Designing a small binder for a DUF1659 protein

A lone histidine sits in a loop between a strand and a helix of the target, a DUF1659 domain-containing protein from Oceanotoga. A 94-residue minibinder is modelled against that loop and its surroundings. All structures and outcomes here are computed rather than measured, and may be mistaken.

Target, possibly one domain of the protein: MEKEFLERKGKILWKETNEKGKEINKSKTLKVHSEDTEKIAQALQSMKTLTNIEDEEYQILETYKIK

Starting binder: SKKTRKFIKKLRKIFLKRLDKLAEGTESKSEKEDEKELKEFNKIGVKLLRLLKKILKSNLSKKDKRAIRKEMSKYIAILIAANGSSDPIDDVLN

A model of the two together, with the target as the first chain:
Amino acid sequence: MEKEFLERKGKILWKETNEKGKEINKSKTLKVHSEDTEKIAQALQSMKTLTNIEDEEYQILETYKIK
Amino acid sequence: SKKTRKFIKKLRKIFLKRLDKLAEGTESKSEKEDEKELKEFNKIGVKLLRLLKKILKSNLSKKDKRAIRKEMSKYIAILIAANGSSDPIDDVLN
Repeated sequence: MEKEFLERKGKILWKETNEKGKEINKSKTLKVHSEDTEKIAQALQSMKTLTNIEDEEYQILETYKIK
Repeated sequence: SKKTRKFIKKLRKIFLKRLDKLAEGTESKSEKEDEKELKEFNKIGVKLLRLLKKILKSNLSKKDKRAIRKEMSKYIAILIAANGSSDPIDDVLN
């Protein structure tokens, strides 16, 4: 059984607290064609600074089709 | 120059908005729609980089030039990762 690569996304995840003190999960995504983890990380860090996100986590998501 | 800064802020907002749109509907979009959205995203990024590069040629302090180059590097990093290469921005980089 083989798999076929479909897409790669970089994700920034963080939490915000609303007026009532409840934590709300937030995310931002970048669809990427780069395979270089360092370049993807640089892009995600750049997104963080341009959008003033703090206390964030970074993820790379890869999607495959099962053939 | 103040008019240019206001225009750059506007382009930054459009760039970030297009970035969000590019990441959304991957499940609902055809490859042609994705390619079109990436092309539009690249156009905004290139325009931003060209304006920032033009500002670098003006009479600015060393500190101000460094800040602009740092901002340019952020857009460059995002564009390279999104495209998988520097091909869409090579003309601006030279």

At the start, binder helix 1 spans the target's strand residues K28 to K31 and helix residues M47 to T51. Binder helix 2 meets target K31, while helix 3 follows the target helix to loop residues H33 and S34. Each mutant is made from the running best and compared with it, and its replacements carry forward only if it takes over.

1. What do T26D and I78M do? Binder T26, in helix 1, hydrogen-bonds to target K9 and touches K31; I78, in helix 3, rests on target L30, A43, S46 and M47. Result: Computed binding falls sharply. The aspartate holds no steady contact, and the methionine trades target L30 for L50. Either change could be responsible.

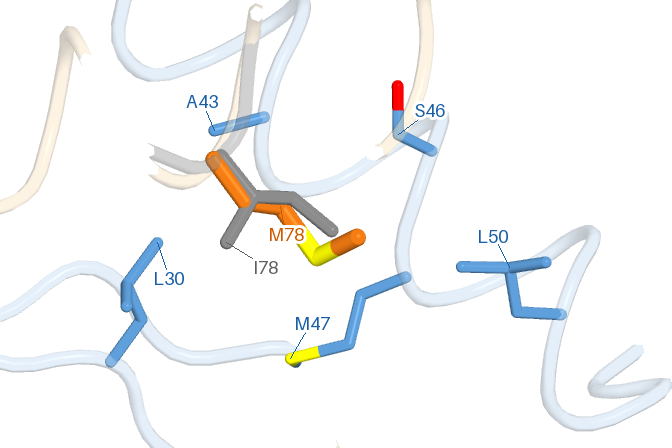
I78M, with the old side chain gray, the new one orange, and target L30, A43, S46, M47 and L50 blue. These views use one predicted model apiece and draw its polar contacts as dashes; a bond that most other predictions lack is treated as absent in the text.

2. How does D34Y fare? Binder D34, in helix 2, forms a salt bridge with target K31. Result: The replacement is predicted to be helpful and enters the running best. Tyrosine lies against target K31 and H33, probably covering more surface than aspartate can. Binder F15 and L22 also gain contacts with target L50 and L30, respectively, though A23 slips from target T29.

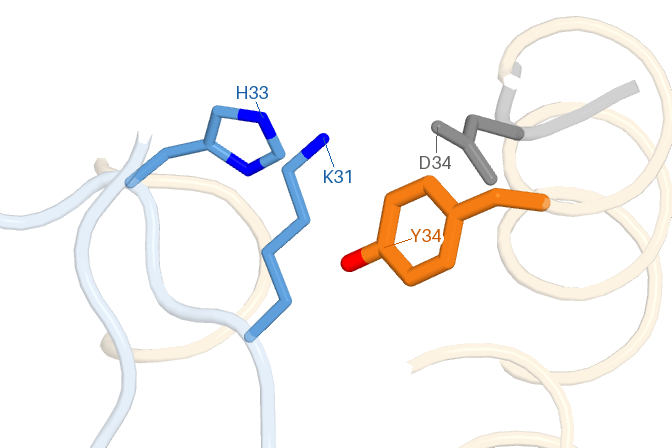
D34Y beside target K31 and H33.

3. What about R12K with Y34P? Binder R12, in helix 1, leans on target L50, and Y34 on target K31 and H33. Result: This is a much poorer predicted binder. The lysine only grazes target L50, and the proline only grazes K31. Proline lacks the aromatic face and may also distort helix 2.

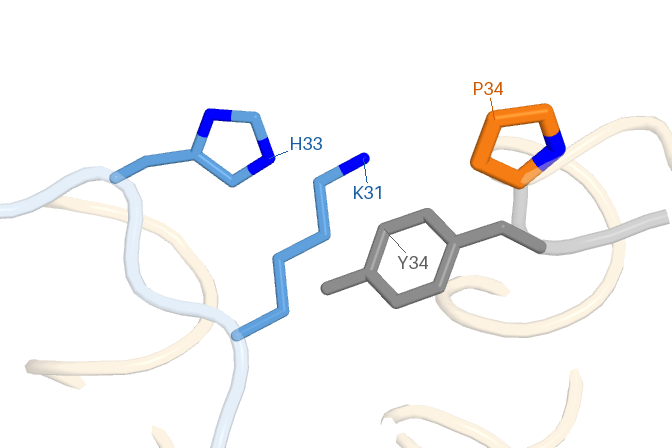
Y34P near target K31 and H33.

4. What follows from Y34S and A81G? Binder Y34 covers target K31 and H33, while A81, in helix 3, makes backbone hydrogen bonds with target H33 and S34. Result: The mutant is far less likely to bind, by the model, which cannot place it reliably. Glycine can still make backbone bonds, so the missing ring is the likelier cause.

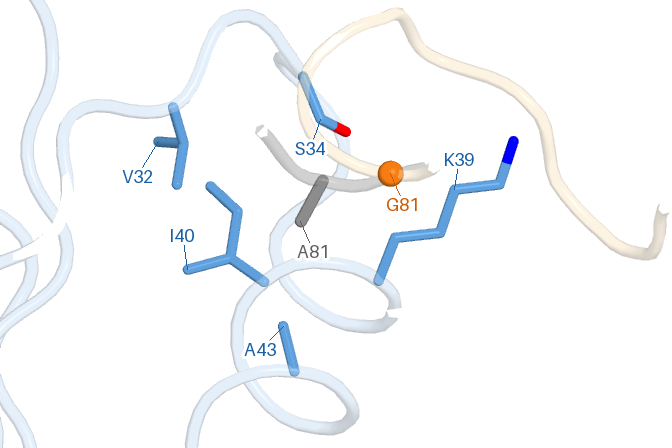
A81G laid onto the earlier pose, with target V32, S34, K39, I40 and A43.

5. How do R12Y and Y34W compare? Binder R12 touches target L50, and Y34 touches target K31 and H33. Result: Computed binding goes down steeply. Tryptophan keeps both partners, but the new tyrosine merely brushes target S46 and T49. Binder F15 loses target L50 and L16 loses T51, suggesting that added bulk shifts helix 1.

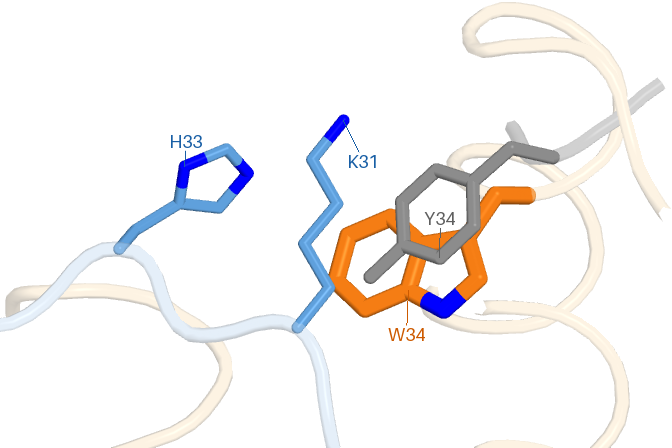
Y34W beside target K31 and H33.

6. What happens with A23K and E27R? In helix 1, binder A23 lightly touches target T29, and E27 target K9. Result: The pair is predicted to be very harmful, and no dependable pose emerges. Two added positive charges may be repelled by the target's lysine-rich strands.

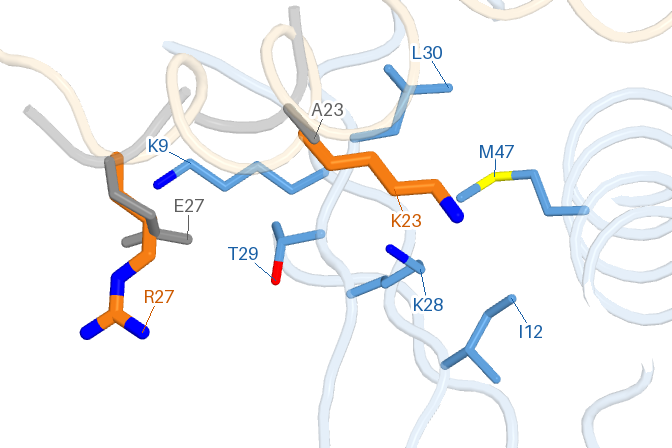
A23K and E27R laid onto the earlier pose, with target K9, K28, T29 and L30.

7. What does I78E do alone? Binder I78 sits against A43, S46 and M47 of the target helix. Result: By the model, binding becomes far less likely, with no trustworthy placement. Burying a charge against this largely nonpolar patch is probably costly.

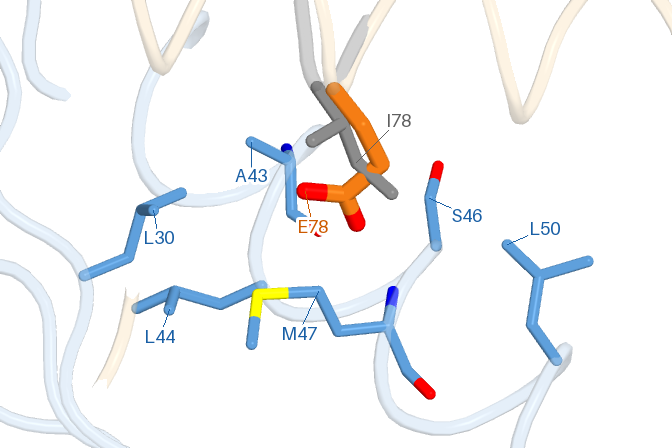
I78E laid onto the earlier pose, with target L30, A43, S46 and M47.

8. What comes of L16Y, L38I and K74R? Binder L16 (helix 1) contacts target L50 and T51, L38 (helix 2) grazes H33, and K74 (helix 3) lies along S46, T49 and L50. Result: Computed binding drops heavily, and the pose is uncertain. Two larger side chains may crowd target L50, but the three effects cannot be separated.

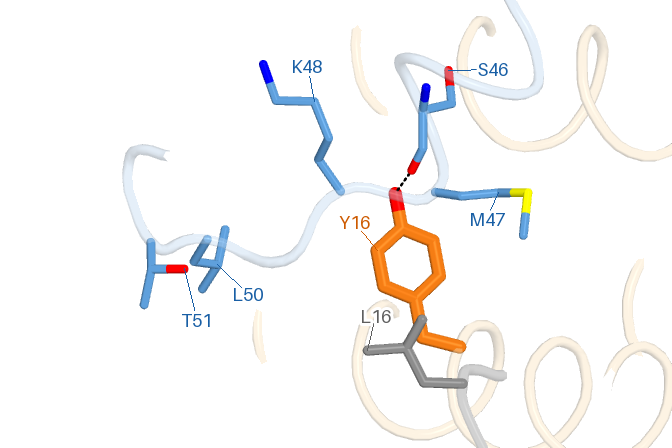
L16Y near target S46, M47, L50 and T51.

9. How does A81V fare? The backbone of binder A81 bonds with target H33 and S34. Result: The replacement is predicted to be harmless, but brings no gain. Valine reaches target V32, K39, I40 and A43. The bond to target S34 and binder A82's backbone-to-backbone bond with H33 disappear, perhaps cancelling the extra packing.

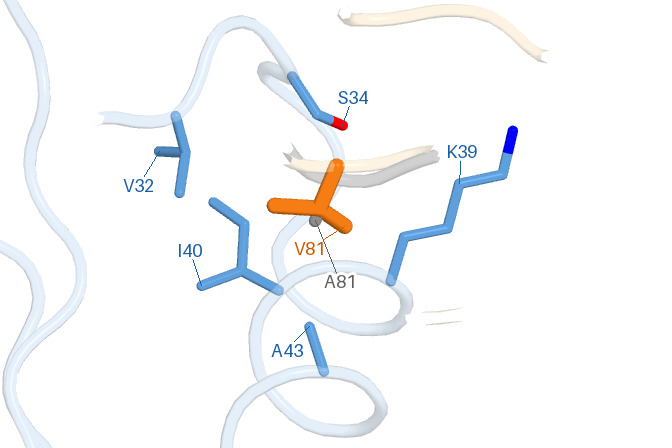
A81V among target V32, S34, K39, I40 and A43.

10. What about A23V, K74H and A82V? Binder A23 grazes target T29, K74 lies along S46, T49 and L50, and A82, in helix 3, bonds through its backbone to H33. Result: This better predicted binder becomes the running best. V23 meets target K28, H74 adds a hydrogen bond to S46, and V82 reaches L30 while keeping its backbone bonds. Each plausibly tightens the fit, though none is tested alone.

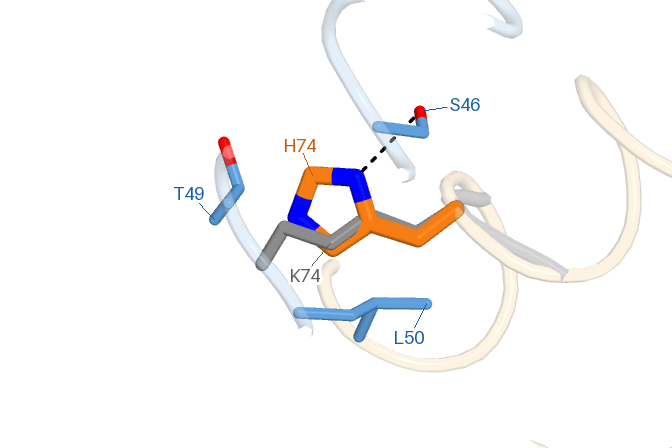
K74H beside target S46, T49 and L50.

11. What do E31S, I80L and V82E do? Binder E31 (helix 2) forms a salt bridge with target K31, I80 (helix 3) skims S34 and K39, and V82 contacts L30 and H33. Result: Together they are predicted to be strongly harmful. The serine loses the salt bridge, and the leucine only skims target S34. E82 keeps valine's contacts, but binder L19 and L22 leave target L30, possibly because a charge now borders their nonpolar patch.

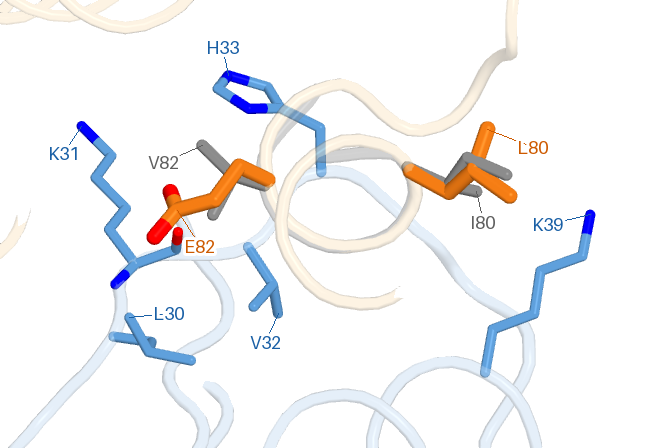
V82E and I80L near target L30, K31, H33 and K39.

12. How do V23Q and H74N compare? Binder V23 touches target K28; H74 bonds to target S46 and touches T49 and L50. Result: Computed binding hardly moves. Asparagine keeps the bond to target S46, and glutamine bonds to the backbone of target K31. These polar links may offset the packing lost by binder L19 and L22.

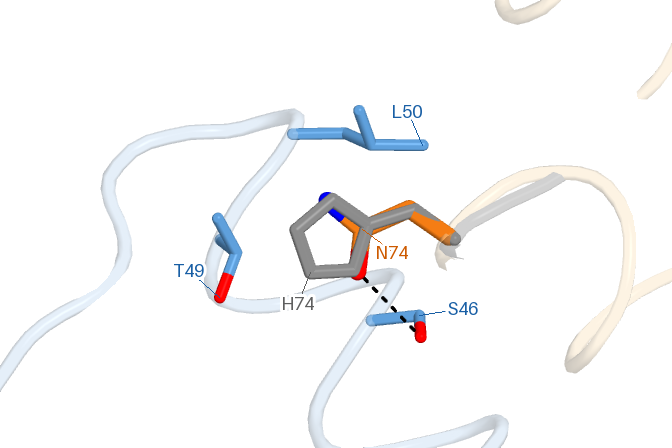
H74N beside target S46, T49 and L50.

13. What follows from R12F, Y34R and H74R? Binder R12 meets target L50, Y34 meets K31 and H33, and H74 meets S46, T49 and L50. Result: The model finds this mutant much less likely to bind and gives no reliable pose. One possible cause is arginine replacing a ring next to positively charged target K31.

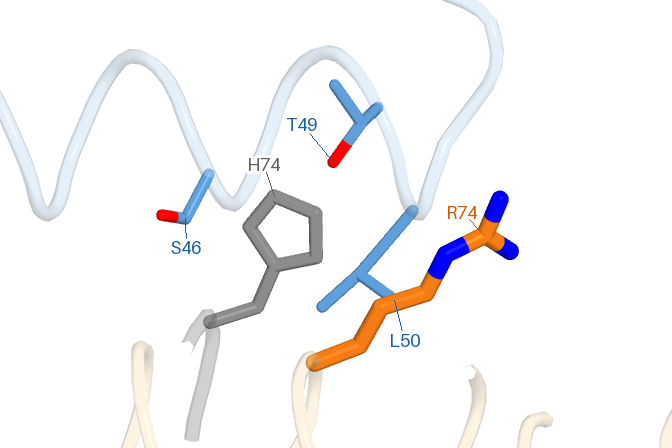
H74R near target S46, T49 and L50.

14. What happens with Y34F, A77E and A81G? Binder Y34 covers target K31 and H33, A77 (helix 3) touches Q42, and A81 bonds to H33 and S34. Result: The set is predicted to be harmless, without improving matters. Phenylalanine holds target K31, glutamate adds a bond to S46, and glycine keeps the bond to S34. Glycine's acceptance here points toward Y34S as the trouble in mutant 4.

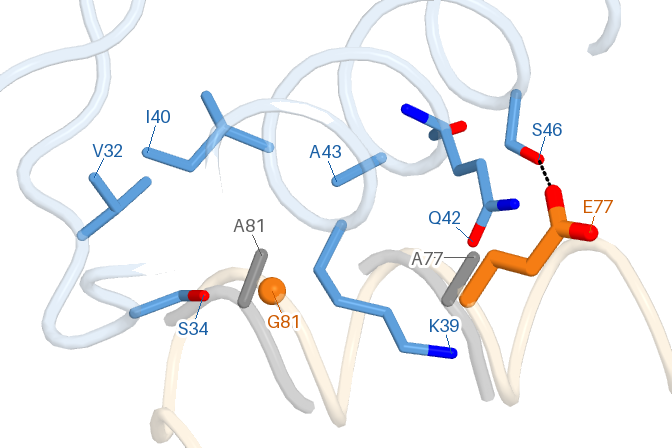
A81G and A77E near target S34, K39, Q42, A43 and S46.

15. What comes of L16Y, E31P and E71L? Binder L16 contacts target L50 and T51, E31 pairs with K31, and E71 (helix 3) brushes L50. Result: A far poorer predicted binder emerges. The proline and the new leucine make no lasting contact. Tyrosine moves onto target S46, T49 and L50, perhaps displacing binder H74, whose hydrogen bond vanishes.

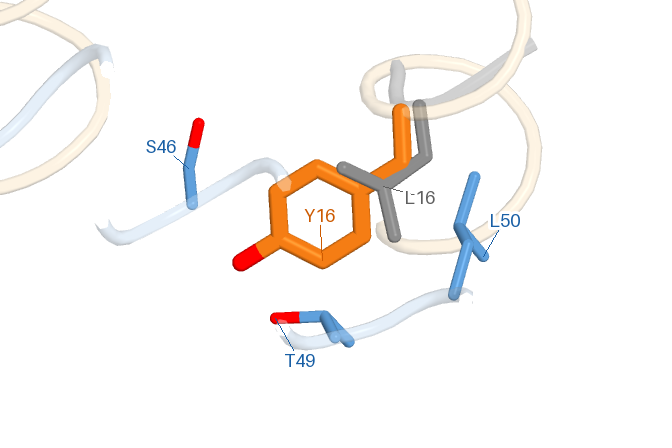
L16Y with target S46, T49 and L50, the old binder laid onto the new pose.

16. How do H74Y and G84L fare? Binder H74 bonds to target S46, and G84, in a loop, lies just beside target H33 and S34. Result: Computed binding plunges, leaving the pose in doubt. Tyrosine may be too large for its place, or the loop may need glycine's flexibility.

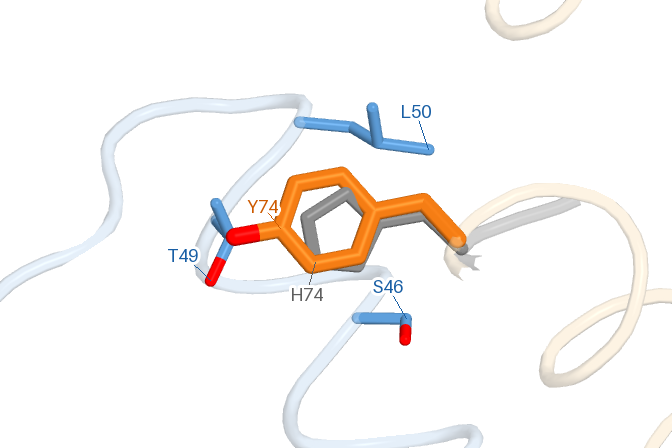
H74Y laid onto the earlier pose, with target S46, T49 and L50.

17. What do E31A and N83D do? Binder E31 pairs with target K31, and N83, in helix 3, grazes target H33. Result: By the model, the mutant is about as likely to bind. Aspartate grazes the same histidine, and alanine gives up the salt bridge. That bridge therefore seems dispensable, and its loss is unlikely to explain mutants 11 and 15.

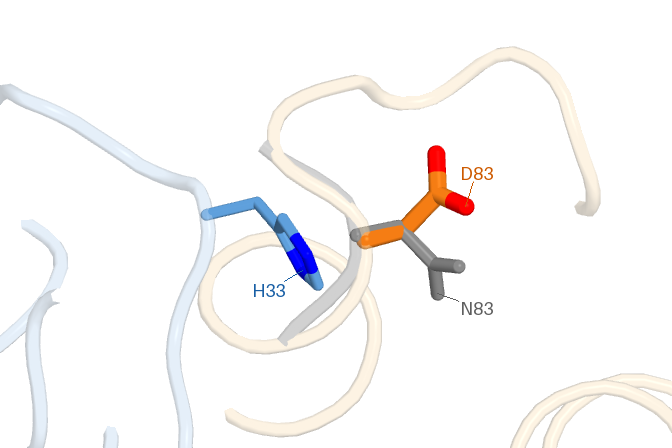
N83D beside target H33.

18. What about E33K and P88L? Neither binder E33, in helix 2, nor P88, in helix 4, has a steady target contact. Result: Computed binding goes up, and both join the running best. The new residues also stay clear of the target, so contacts do not explain the gain.

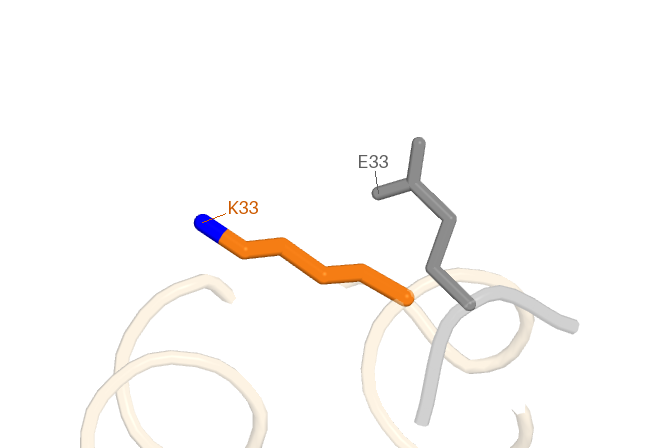
E33K, with no target residue close enough to draw.

19. How do Y75R and A77E compare? In helix 3, binder Y75 rests on target L50, and A77 on target Q42. Result: The pair is predicted to be very harmful. Glutamate touches target K39 and Q42, while arginine only brushes S46. Binder R12 and F15 also lose target L50. Since A77E is tolerated in mutant 14, removing the tyrosine probably undoes the cluster around that leucine.

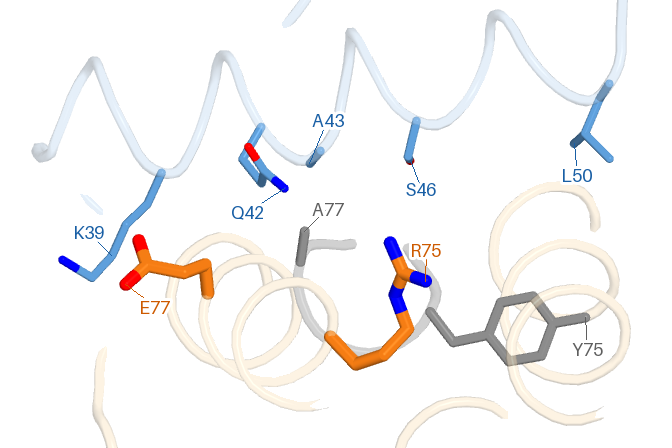
A77E and Y75R near target K39, Q42, S46 and L50.

The overall best is mutant 18, carrying A23V, E33K, D34Y, K74H, A82V and P88L. It is a far better predicted binder than the start, with a confidently modelled interface.

Final binder: SKKTRKFIKKLRKIFLKRLDKLVEGTESKSEKKYEKELKEFNKIGVKLLRLLKKILKSNLSKKDKRAIRKEMSHYIAILIAVNGSSDLIDDVLN

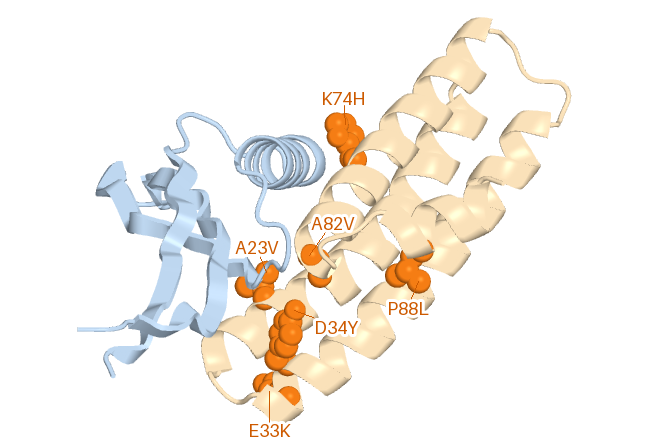
The final complex, target pale blue and binder pale orange, with side chains that differ from the start as orange spheres.

The predictions favor a binder that surrounds target L50, here with R12, F15, L16 and Y75, and covers target L30 and M47 with nonpolar side chains such as L19, L22, I78 and V82. They favor tyrosine or phenylalanine at binder position 34, against target K31, and a compact hydrogen-bonding residue, histidine or asparagine, at 74, facing target S46. Binder positions 81 and 82 supply backbone bonds to the target's histidine loop, and 81 accepts glycine, alanine or valine.

The clearest thing to avoid is a negative charge at binder position 78. With less certainty, because these replacements come in groups, the predictions also disfavor glutamate at 82, tyrosine at 16, arginine or tyrosine at 74, added positive charge facing the target strands, and loss of the ring at 34 or 75.